Scientist: The target is the [ribosomal protein bS18]-alanine N-acetyltransferase from Betaproteobacteria.
Target sequence: MRRPLPDQKERLAGLRPMSLLDLARVAAIERSIYDFPWTEGNFRDSLNAGHEGWLLESMESPGKLKAYALLMWIVDEVHLLNVSVRADEQGQGIGRRLMQWLLAHCYAQGAQSMLLEVRPSNHVALRLYAAFGFEHIGTRRAYYPARGGVREDAWVLRCRLETVLA
Starting nanobody, numbered straight along the chain: QVQLQESGGGLVQAGGSLRLSCAASGRLSESFNVGWFRQAPGTEREFVAAIDRGGDSTYYADSVKGRFTISIDKAKNTVYLQMNSLKPEDTAVYYCAARDLSAGPPRTLYWGQGTQVTVSS
No assay stands behind any of this: the structures and the effects on binding are all model predictions. The first candidate is Asn33Asp/Gly35Asp/Ala98Asn/Arg99Tyr. How does it fare?

Colleague: It underperforms the starting design in silico, so the start remains the running best. Asn33 and Gly35 are in CDR1, Ala98 and Arg99 in CDR3. Before the swaps, Asn33 lies against the target's Ile74, while Gly35 and Ala98 just graze its Val75. Arg99 does more: it covers Trp73 and Val75, and its side chain hydrogen-bonds to the backbone of Val75 and Gln109. With the swaps, the model finds no reliable placement, so the new contacts can't be read. Tyrosine lacks arginine's positive charge, which may matter, but four changes came together.

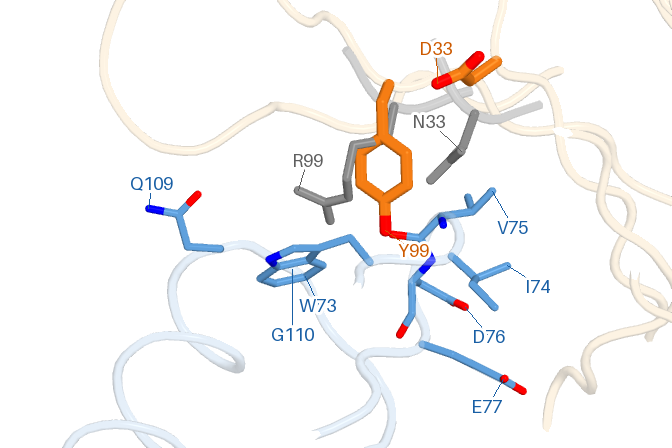
Arg99Tyr and Asn33Asp laid onto the earlier design's placement, with the old side chains gray, the new ones orange, and target residues Trp73, Ile74, Val75, Asp76, Glu77, Gln109 and Gly110 blue. Only one of the repeated predictions is pictured each time, with dashes for its possible hydrogen bonds; the text counts only contacts that most of the models share.

Scientist: Next is Ser57Glu/Leu109Asn, one swap in CDR2 and one late in CDR3.

Colleague: This one is a better predicted binder and becomes the running best, carrying Glu57 and Asn109 forward. Leu109 only brushes the target's Val75, Asp76 and Gly110. Asn109 rests firmly on Val75, and its side chain hydrogen-bonds to the backbone of Gly110. A polar side chain can make that bond and leucine's cannot, a plausible part of the gain. Position 57 has no steady contact before or after. Elsewhere, the binder's Glu44 adds a salt bridge to target Arg158, while Arg99 loses its bond to Val75 but keeps the one to Gln109. The two swaps can't be separated.

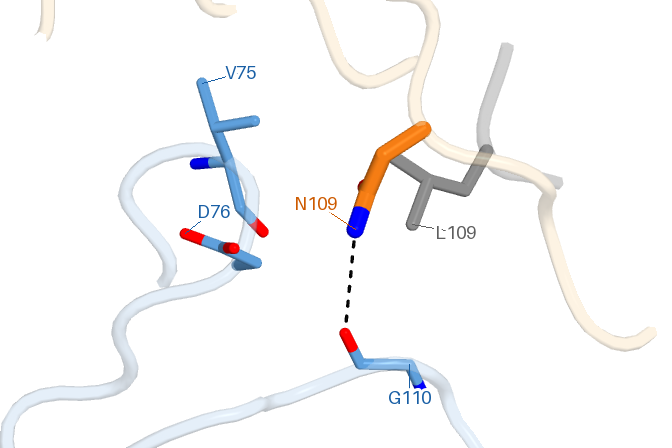
Leu109Asn beside target residues Val75, Asp76 and Gly110.

Scientist: Now Ala97Ser/Arg99Leu, both in CDR3. Leucine is greasy, and Arg99 lies partly on a tryptophan.

Colleague: Predicted affinity is far lower, and the running best stays. Ala97 sits against Val75; Arg99 covers Trp73 and Val75 and bonds to the backbone of Gln109. The candidate has no dependable modelled interface. Leucine could still offer nonpolar contact, but not arginine's charge or hydrogen bond, which probably hurts. Serine's share is unknown.

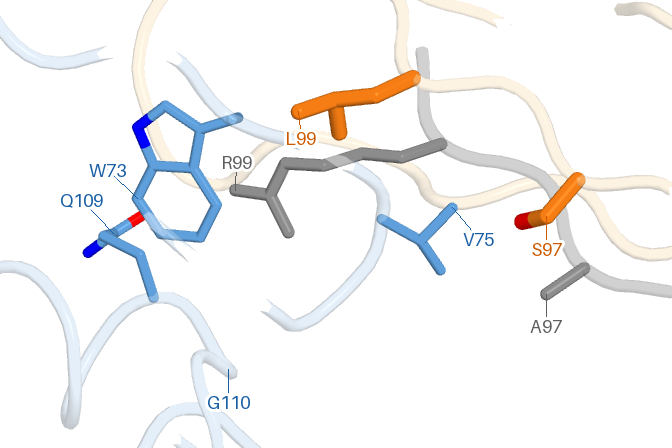
Arg99Leu and Ala97Ser near target residues Trp73, Val75, Gln109 and Gly110.

Scientist: What about Tyr59Phe/Arg107Met? The first, in CDR2, removes only a hydroxyl; the second, in CDR3, removes a charge.

Colleague: The calculation strongly disfavors it, so neither swap is kept. Tyr59 lies across the target's Met72 and Ile74, and Arg107 makes only light contact with Gln109. The model no longer settles on an interface. Phenylalanine keeps the aromatic ring, so these contacts don't explain so large a drop.

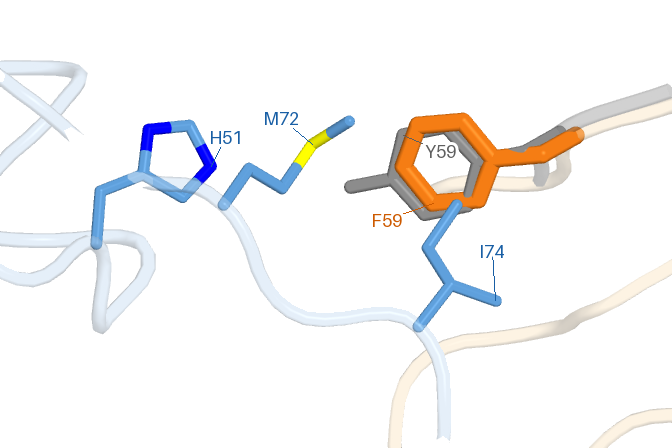
Tyr59Phe near target residues His51, Met72 and Ile74.

Scientist: The next candidate is Gly35Asp/Ala97Leu/Leu101Phe/Pro106Gly: one CDR1 swap and three in CDR3.

Colleague: It is a far poorer predicted binder than the running best, which is unchanged. Gly35 and Ala97 both meet Val75, the first only lightly. Leu101 grazes Trp73, and Pro106 grazes Gln109. None of the replacements has a trustworthy position. Gly35 has no side chain, so there may be little room for one beside Val75, but the blame can't be assigned among four swaps.

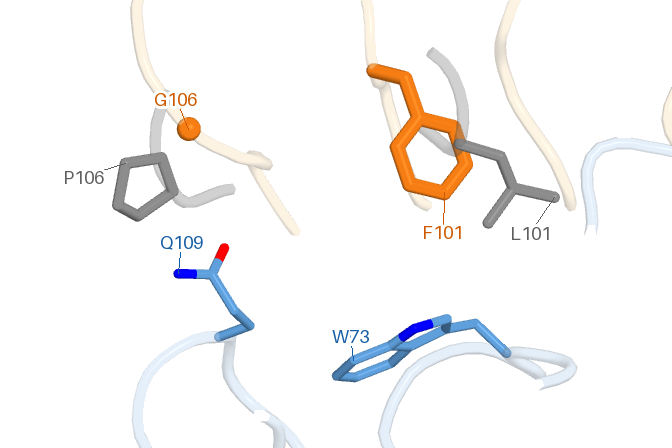
Leu101Phe and Pro106Gly laid onto the earlier design's placement, with target residues Trp73 and Gln109.

Scientist: Then Tyr59Ile/Ala98His/Leu101Met/Arg107Ser, with one swap in CDR2 and the rest in CDR3.

Colleague: Binding is predicted to weaken greatly, and nothing carries over. Tyr59 holds the Met72 and Ile74 patch; Ala98, Leu101 and Arg107 only skim Val75, Trp73 and Gln109 respectively. The predicted interface dissolves. Isoleucine gives up the aromatic ring, but Tyr59Phe kept it and also sat in a losing candidate, so the ring alone is no explanation.

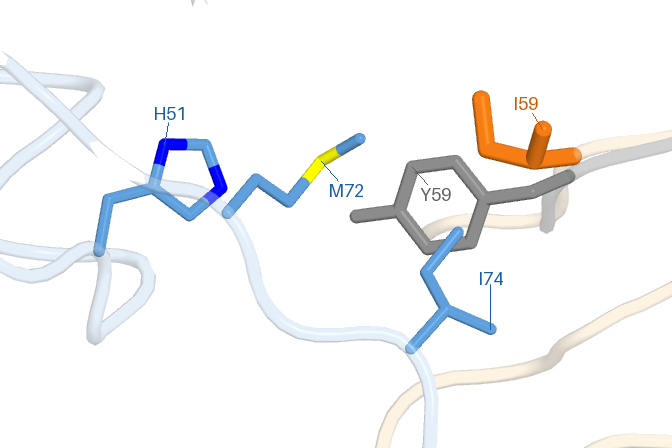
Tyr59Ile laid onto the earlier design's placement, with target residues His51, Met72 and Ile74.

Scientist: Leu101Ile/Pro106Val is gentler: two nonpolar swaps in CDR3.

Colleague: Predicted affinity is essentially unchanged, so the running best keeps Leu101 and Pro106. Ile101 lightly touches the target's Ala49, Gly50 and Trp73, where leucine touched only Trp73. Val106 skims Ala108 and Gln109. Against that, Asn33 loses a hydrogen bond to the backbone of Val75, and Phe47 loses its contact with Glu77. Small gains and losses may roughly cancel.

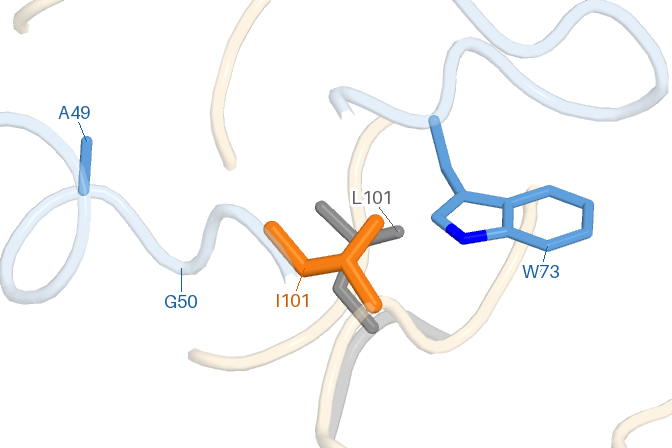
Leu101Ile near target residues Ala49, Gly50 and Trp73.

Scientist: Arg99Met/Arg107Ser removes two positive charges from CDR3. Methionine is at least long and flexible.

Colleague: It underperforms by a wide margin in silico; both arginines stay. Arg99 still spans Trp73 and Val75 and bonds to the backbone of Gln109, while Arg107 barely reaches Gln109. No confident arrangement survives the swaps. Methionine has length but no charge, in keeping with the idea that Arg99 contributes more than bulk. Arg107Ser could share the blame.

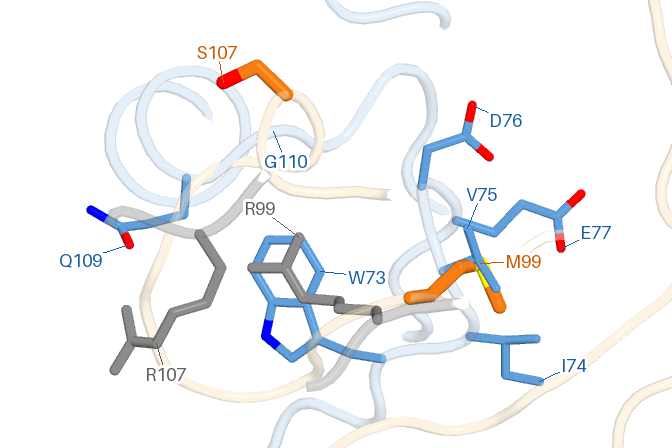
Arg99Met and Arg107Ser laid onto the earlier design's placement, with target residues Trp73, Ile74, Val75, Asp76, Glu77, Gln109 and Gly110.

Scientist: Asp52Phe/Pro106Gly puts a large aromatic in CDR2 and a flexible glycine in CDR3.

Colleague: The calculation favors it by a large margin. It is the new running best, with Phe52 and Gly106 carried forward. Asp52 only grazes Ala49, whereas Phe52 spreads over His51, Met72 and Ile74. Trading a charge for a broad nonpolar ring likely suits that patch. Gly106 has no steady contact, so its part is unclear. Asn33 now hydrogen-bonds to the backbone of Trp73 instead of Val75.

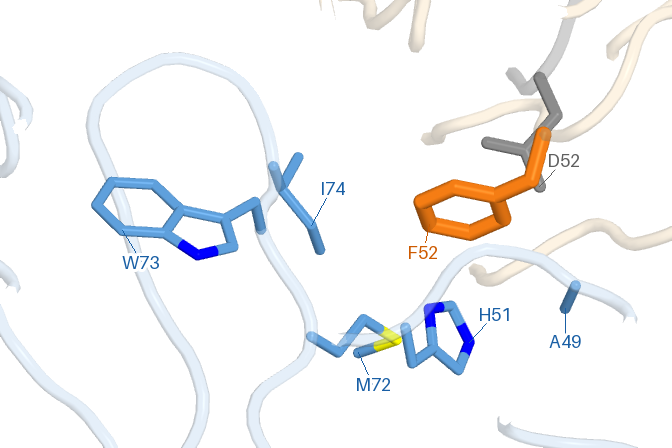
Asp52Phe near target residues Ala49, His51, Met72, Trp73 and Ile74.

Scientist: Does CDR1 accept charge on this background? The candidate is Asn33Lys/Gly35Glu.

Colleague: Predicted affinity falls steeply, and the running best holds. Asn33's side chain bonds to the backbone of Trp73, and Gly35 lightly touches Val75. Neither new residue can be placed with confidence. Burying a charge here may be costly, and glutamate also adds bulk where glycine had none.

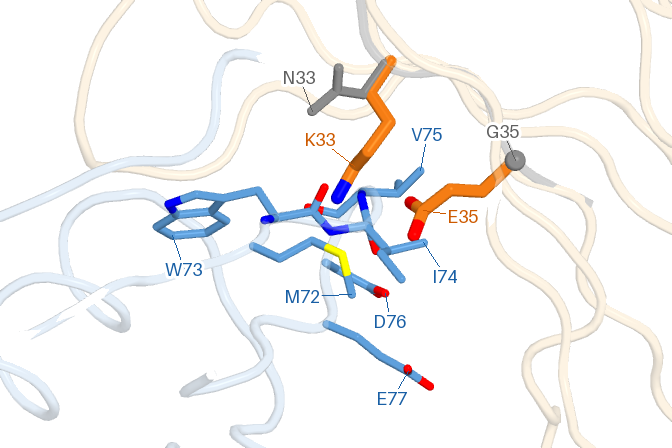
Asn33Lys and Gly35Glu laid onto the earlier design's placement, with target residues Met72, Trp73, Ile74, Val75, Asp76 and Glu77.

Scientist: Phe52Thr/Ala97Leu shrinks the new CDR2 aromatic and enlarges a CDR3 alanine.

Colleague: That is a much poorer predicted binder, so Phe52 and Ala97 remain. Phe52 covers His51, Met72 and Ile74, and Ala97 sits on Val75. The modelled interface is lost. Threonine is too small to cover what phenylalanine does, a likely cost, though Ala97Leu may contribute.

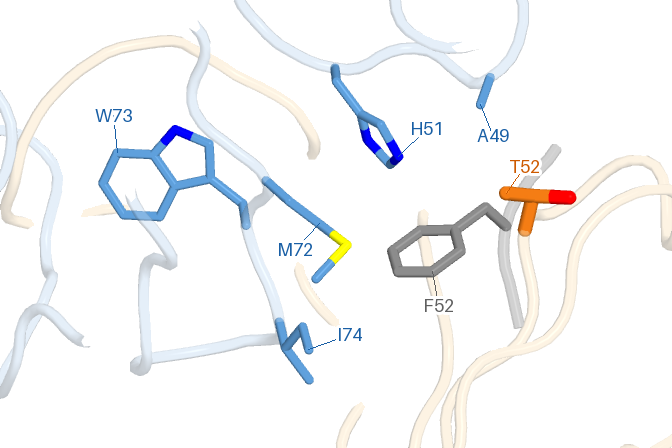
Phe52Thr laid onto the earlier design's placement, with target residues Ala49, His51, Met72, Trp73 and Ile74.

Scientist: Now Asn33Ser/Gly35Leu/Tyr59Trp/Arg99Gln, spread over all three CDRs.

Colleague: It is heavily disfavored by the calculation, and none of the four is adopted. At stake are Asn33's bond to the Trp73 backbone, Gly35's light touch on Val75, Tyr59's cover of Met72 and Ile74, and Arg99's contacts with Trp73, Val75 and Gln109. The model can't place the result reliably. Glutamine is polar but uncharged, so losing Arg99's charge is again a possible reason, not an isolated one.

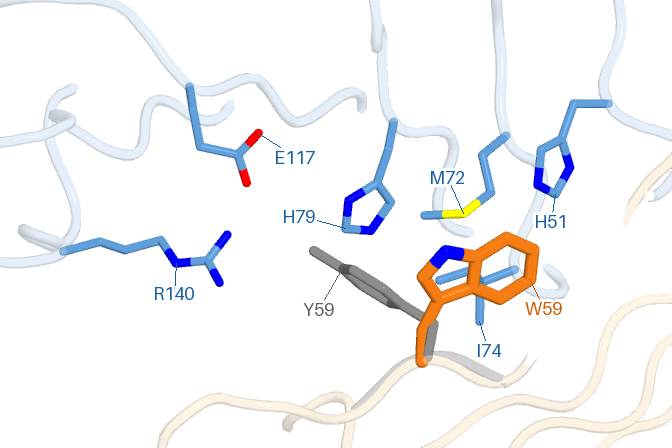
Tyr59Trp laid onto the earlier design's placement, with target residues His51, Met72, Ile74, His79, Glu117 and Arg140.

Scientist: And Asn33Ala/Val34Ile/Asp56Gly/Asn109Leu?

Colleague: Binding is predicted to be far weaker, leaving the running best in place. Asn33 bonds to the Trp73 backbone and Asn109 rests on Val75; Val34 in CDR1 and Asp56 in CDR2 have no steady contact. No new contact can be trusted. Alanine cannot make Asn33's side-chain hydrogen bond, which probably costs something.

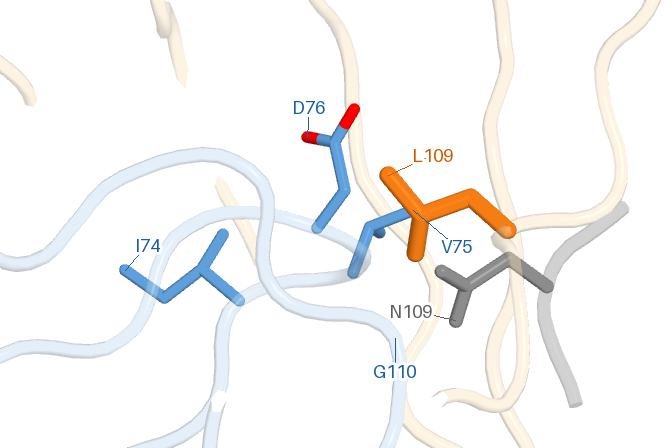
Asn109Leu laid onto the earlier design's placement, with target residues Ile74, Val75, Asp76 and Gly110.

Scientist: Asn33Ser/Gly54Thr/Gly55Thr/Tyr59His changes one CDR1 residue and three in CDR2.

Colleague: This outperforms the running best in silico and replaces it, carrying all four swaps forward. Ser33 keeps the side-chain bond to the Trp73 backbone, and His59 still covers Met72 and Ile74. Thr54 grazes Asn48, and Thr55 lies on Ala49, where the glycines had no steady contact. Glu57 now hydrogen-bonds to His51, while Arg53 loses its contacts with Asn48 and Ala49. The threonines' added surface may help, but the swaps aren't separated.

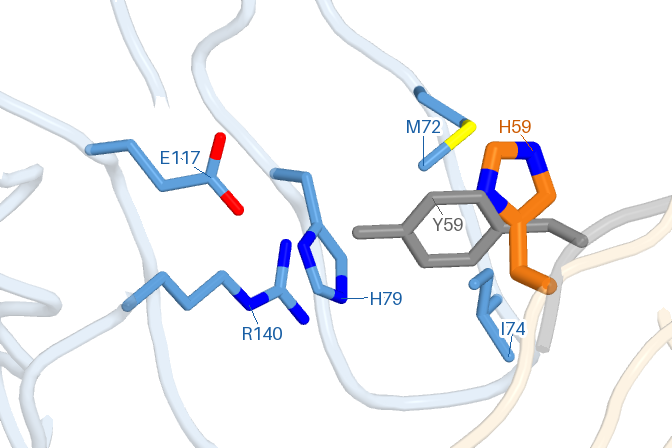
Tyr59His near target residues Met72, Ile74, His79, Glu117 and Arg140.

Scientist: Phe52Met/Ala98Trp tries a flexible nonpolar chain in CDR2 and a large aromatic in CDR3.

Colleague: Predicted affinity drops sharply, so both are left out. This time the contacts can be read. Met52 keeps Met72 but loses His51 and Ile74, and Glu57 loses its bond to His51. Trp98 touches Val75 no more firmly than alanine did. Methionine is nonpolar but has no aromatic ring, so it may cover this patch less well.

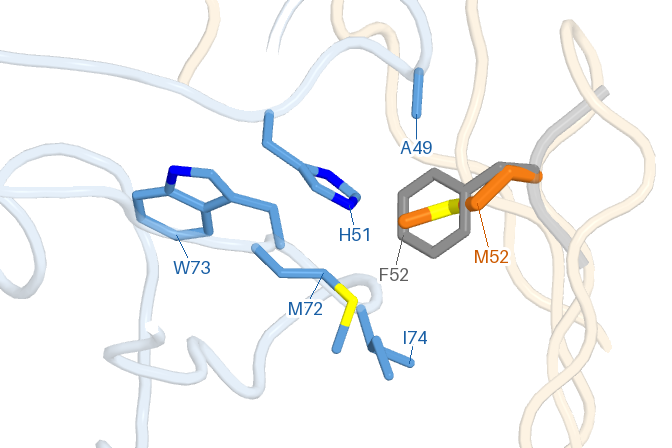
Phe52Met near target residues Ala49, His51, Met72, Trp73 and Ile74.

Scientist: Finally, Leu101Phe/Asn109Leu, both in CDR3.

Colleague: It is a far poorer predicted binder, and the running best stands. Leu101 now lies on Gly50 and Asn109 on Val75; the candidate loses any confident interface. Leucine could still touch Val75, so the contacts don't explain the size of the fall.

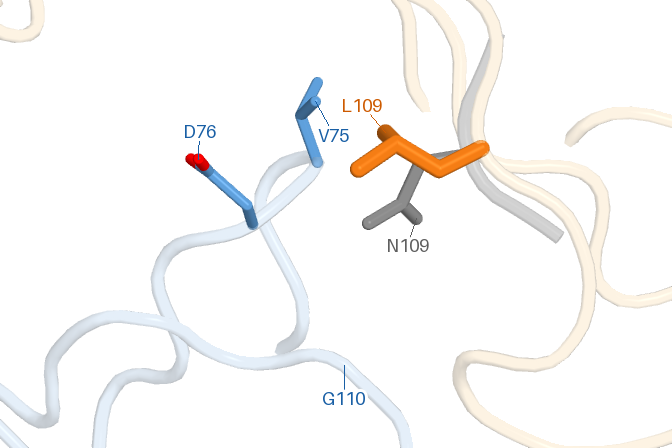
Asn109Leu near target residues Val75, Asp76 and Gly110.

Scientist: So which design is best overall?

Colleague: The one carrying Asn33Ser/Asp52Phe/Gly54Thr/Gly55Thr/Ser57Glu/Tyr59His/Pro106Gly/Leu109Asn. Its predicted affinity is far higher than the start's.
Best design sequence: QVQLQESGGGLVQAGGSLRLSCAASGRLSESFSVGWFRQAPGTEREFVAAIFRTTDETHYADSVKGRFTISIDKAKNTVYLQMNSLKPEDTAVYYCAARDLSAGPGRTNYWGQGTQVTVSS

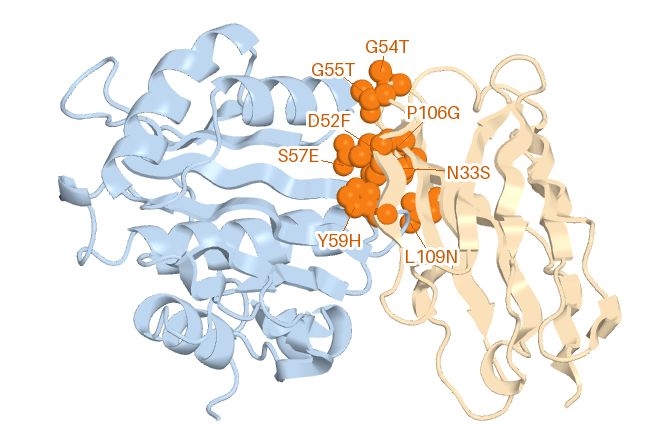
The whole final complex, with the target pale blue, the binder pale orange, and the side chains that differ from the start shown as orange spheres.

Scientist: What does this target want from a binder?

Colleague: The predictions favor a broad aromatic at position 52, over His51, Met72 and Ile74; threonine and methionine there both appear in losing candidates. Position 59 shares that patch. Histidine works in a winning combination, while phenylalanine, isoleucine and tryptophan appear only in losing ones, so an aromatic ring is no guarantee.

At 99, keep arginine: it spans Trp73 and Val75 and bonds to the Gln109 backbone, and every uncharged replacement tried sits in a losing candidate. At 33, favor a small, polar, uncharged side chain that can reach the Trp73 backbone. Serine does so in the final design, though it also appears in one losing combination.

Around Val75, keep Gly35 and Ala97 small, and prefer asparagine to leucine at 109. Leu101 tolerates isoleucine, but candidates with phenylalanine or methionine there fare badly. In the framework, keep the charges that pair with the target: Glu44 with Arg158 and Arg160, Arg45 with Asp76, and Asp62 with Arg140.

Avoid charge at 33, any side chain at 35, and loss of charge at 99. Every candidate combined swaps, so these are leanings from predictions, not isolated effects.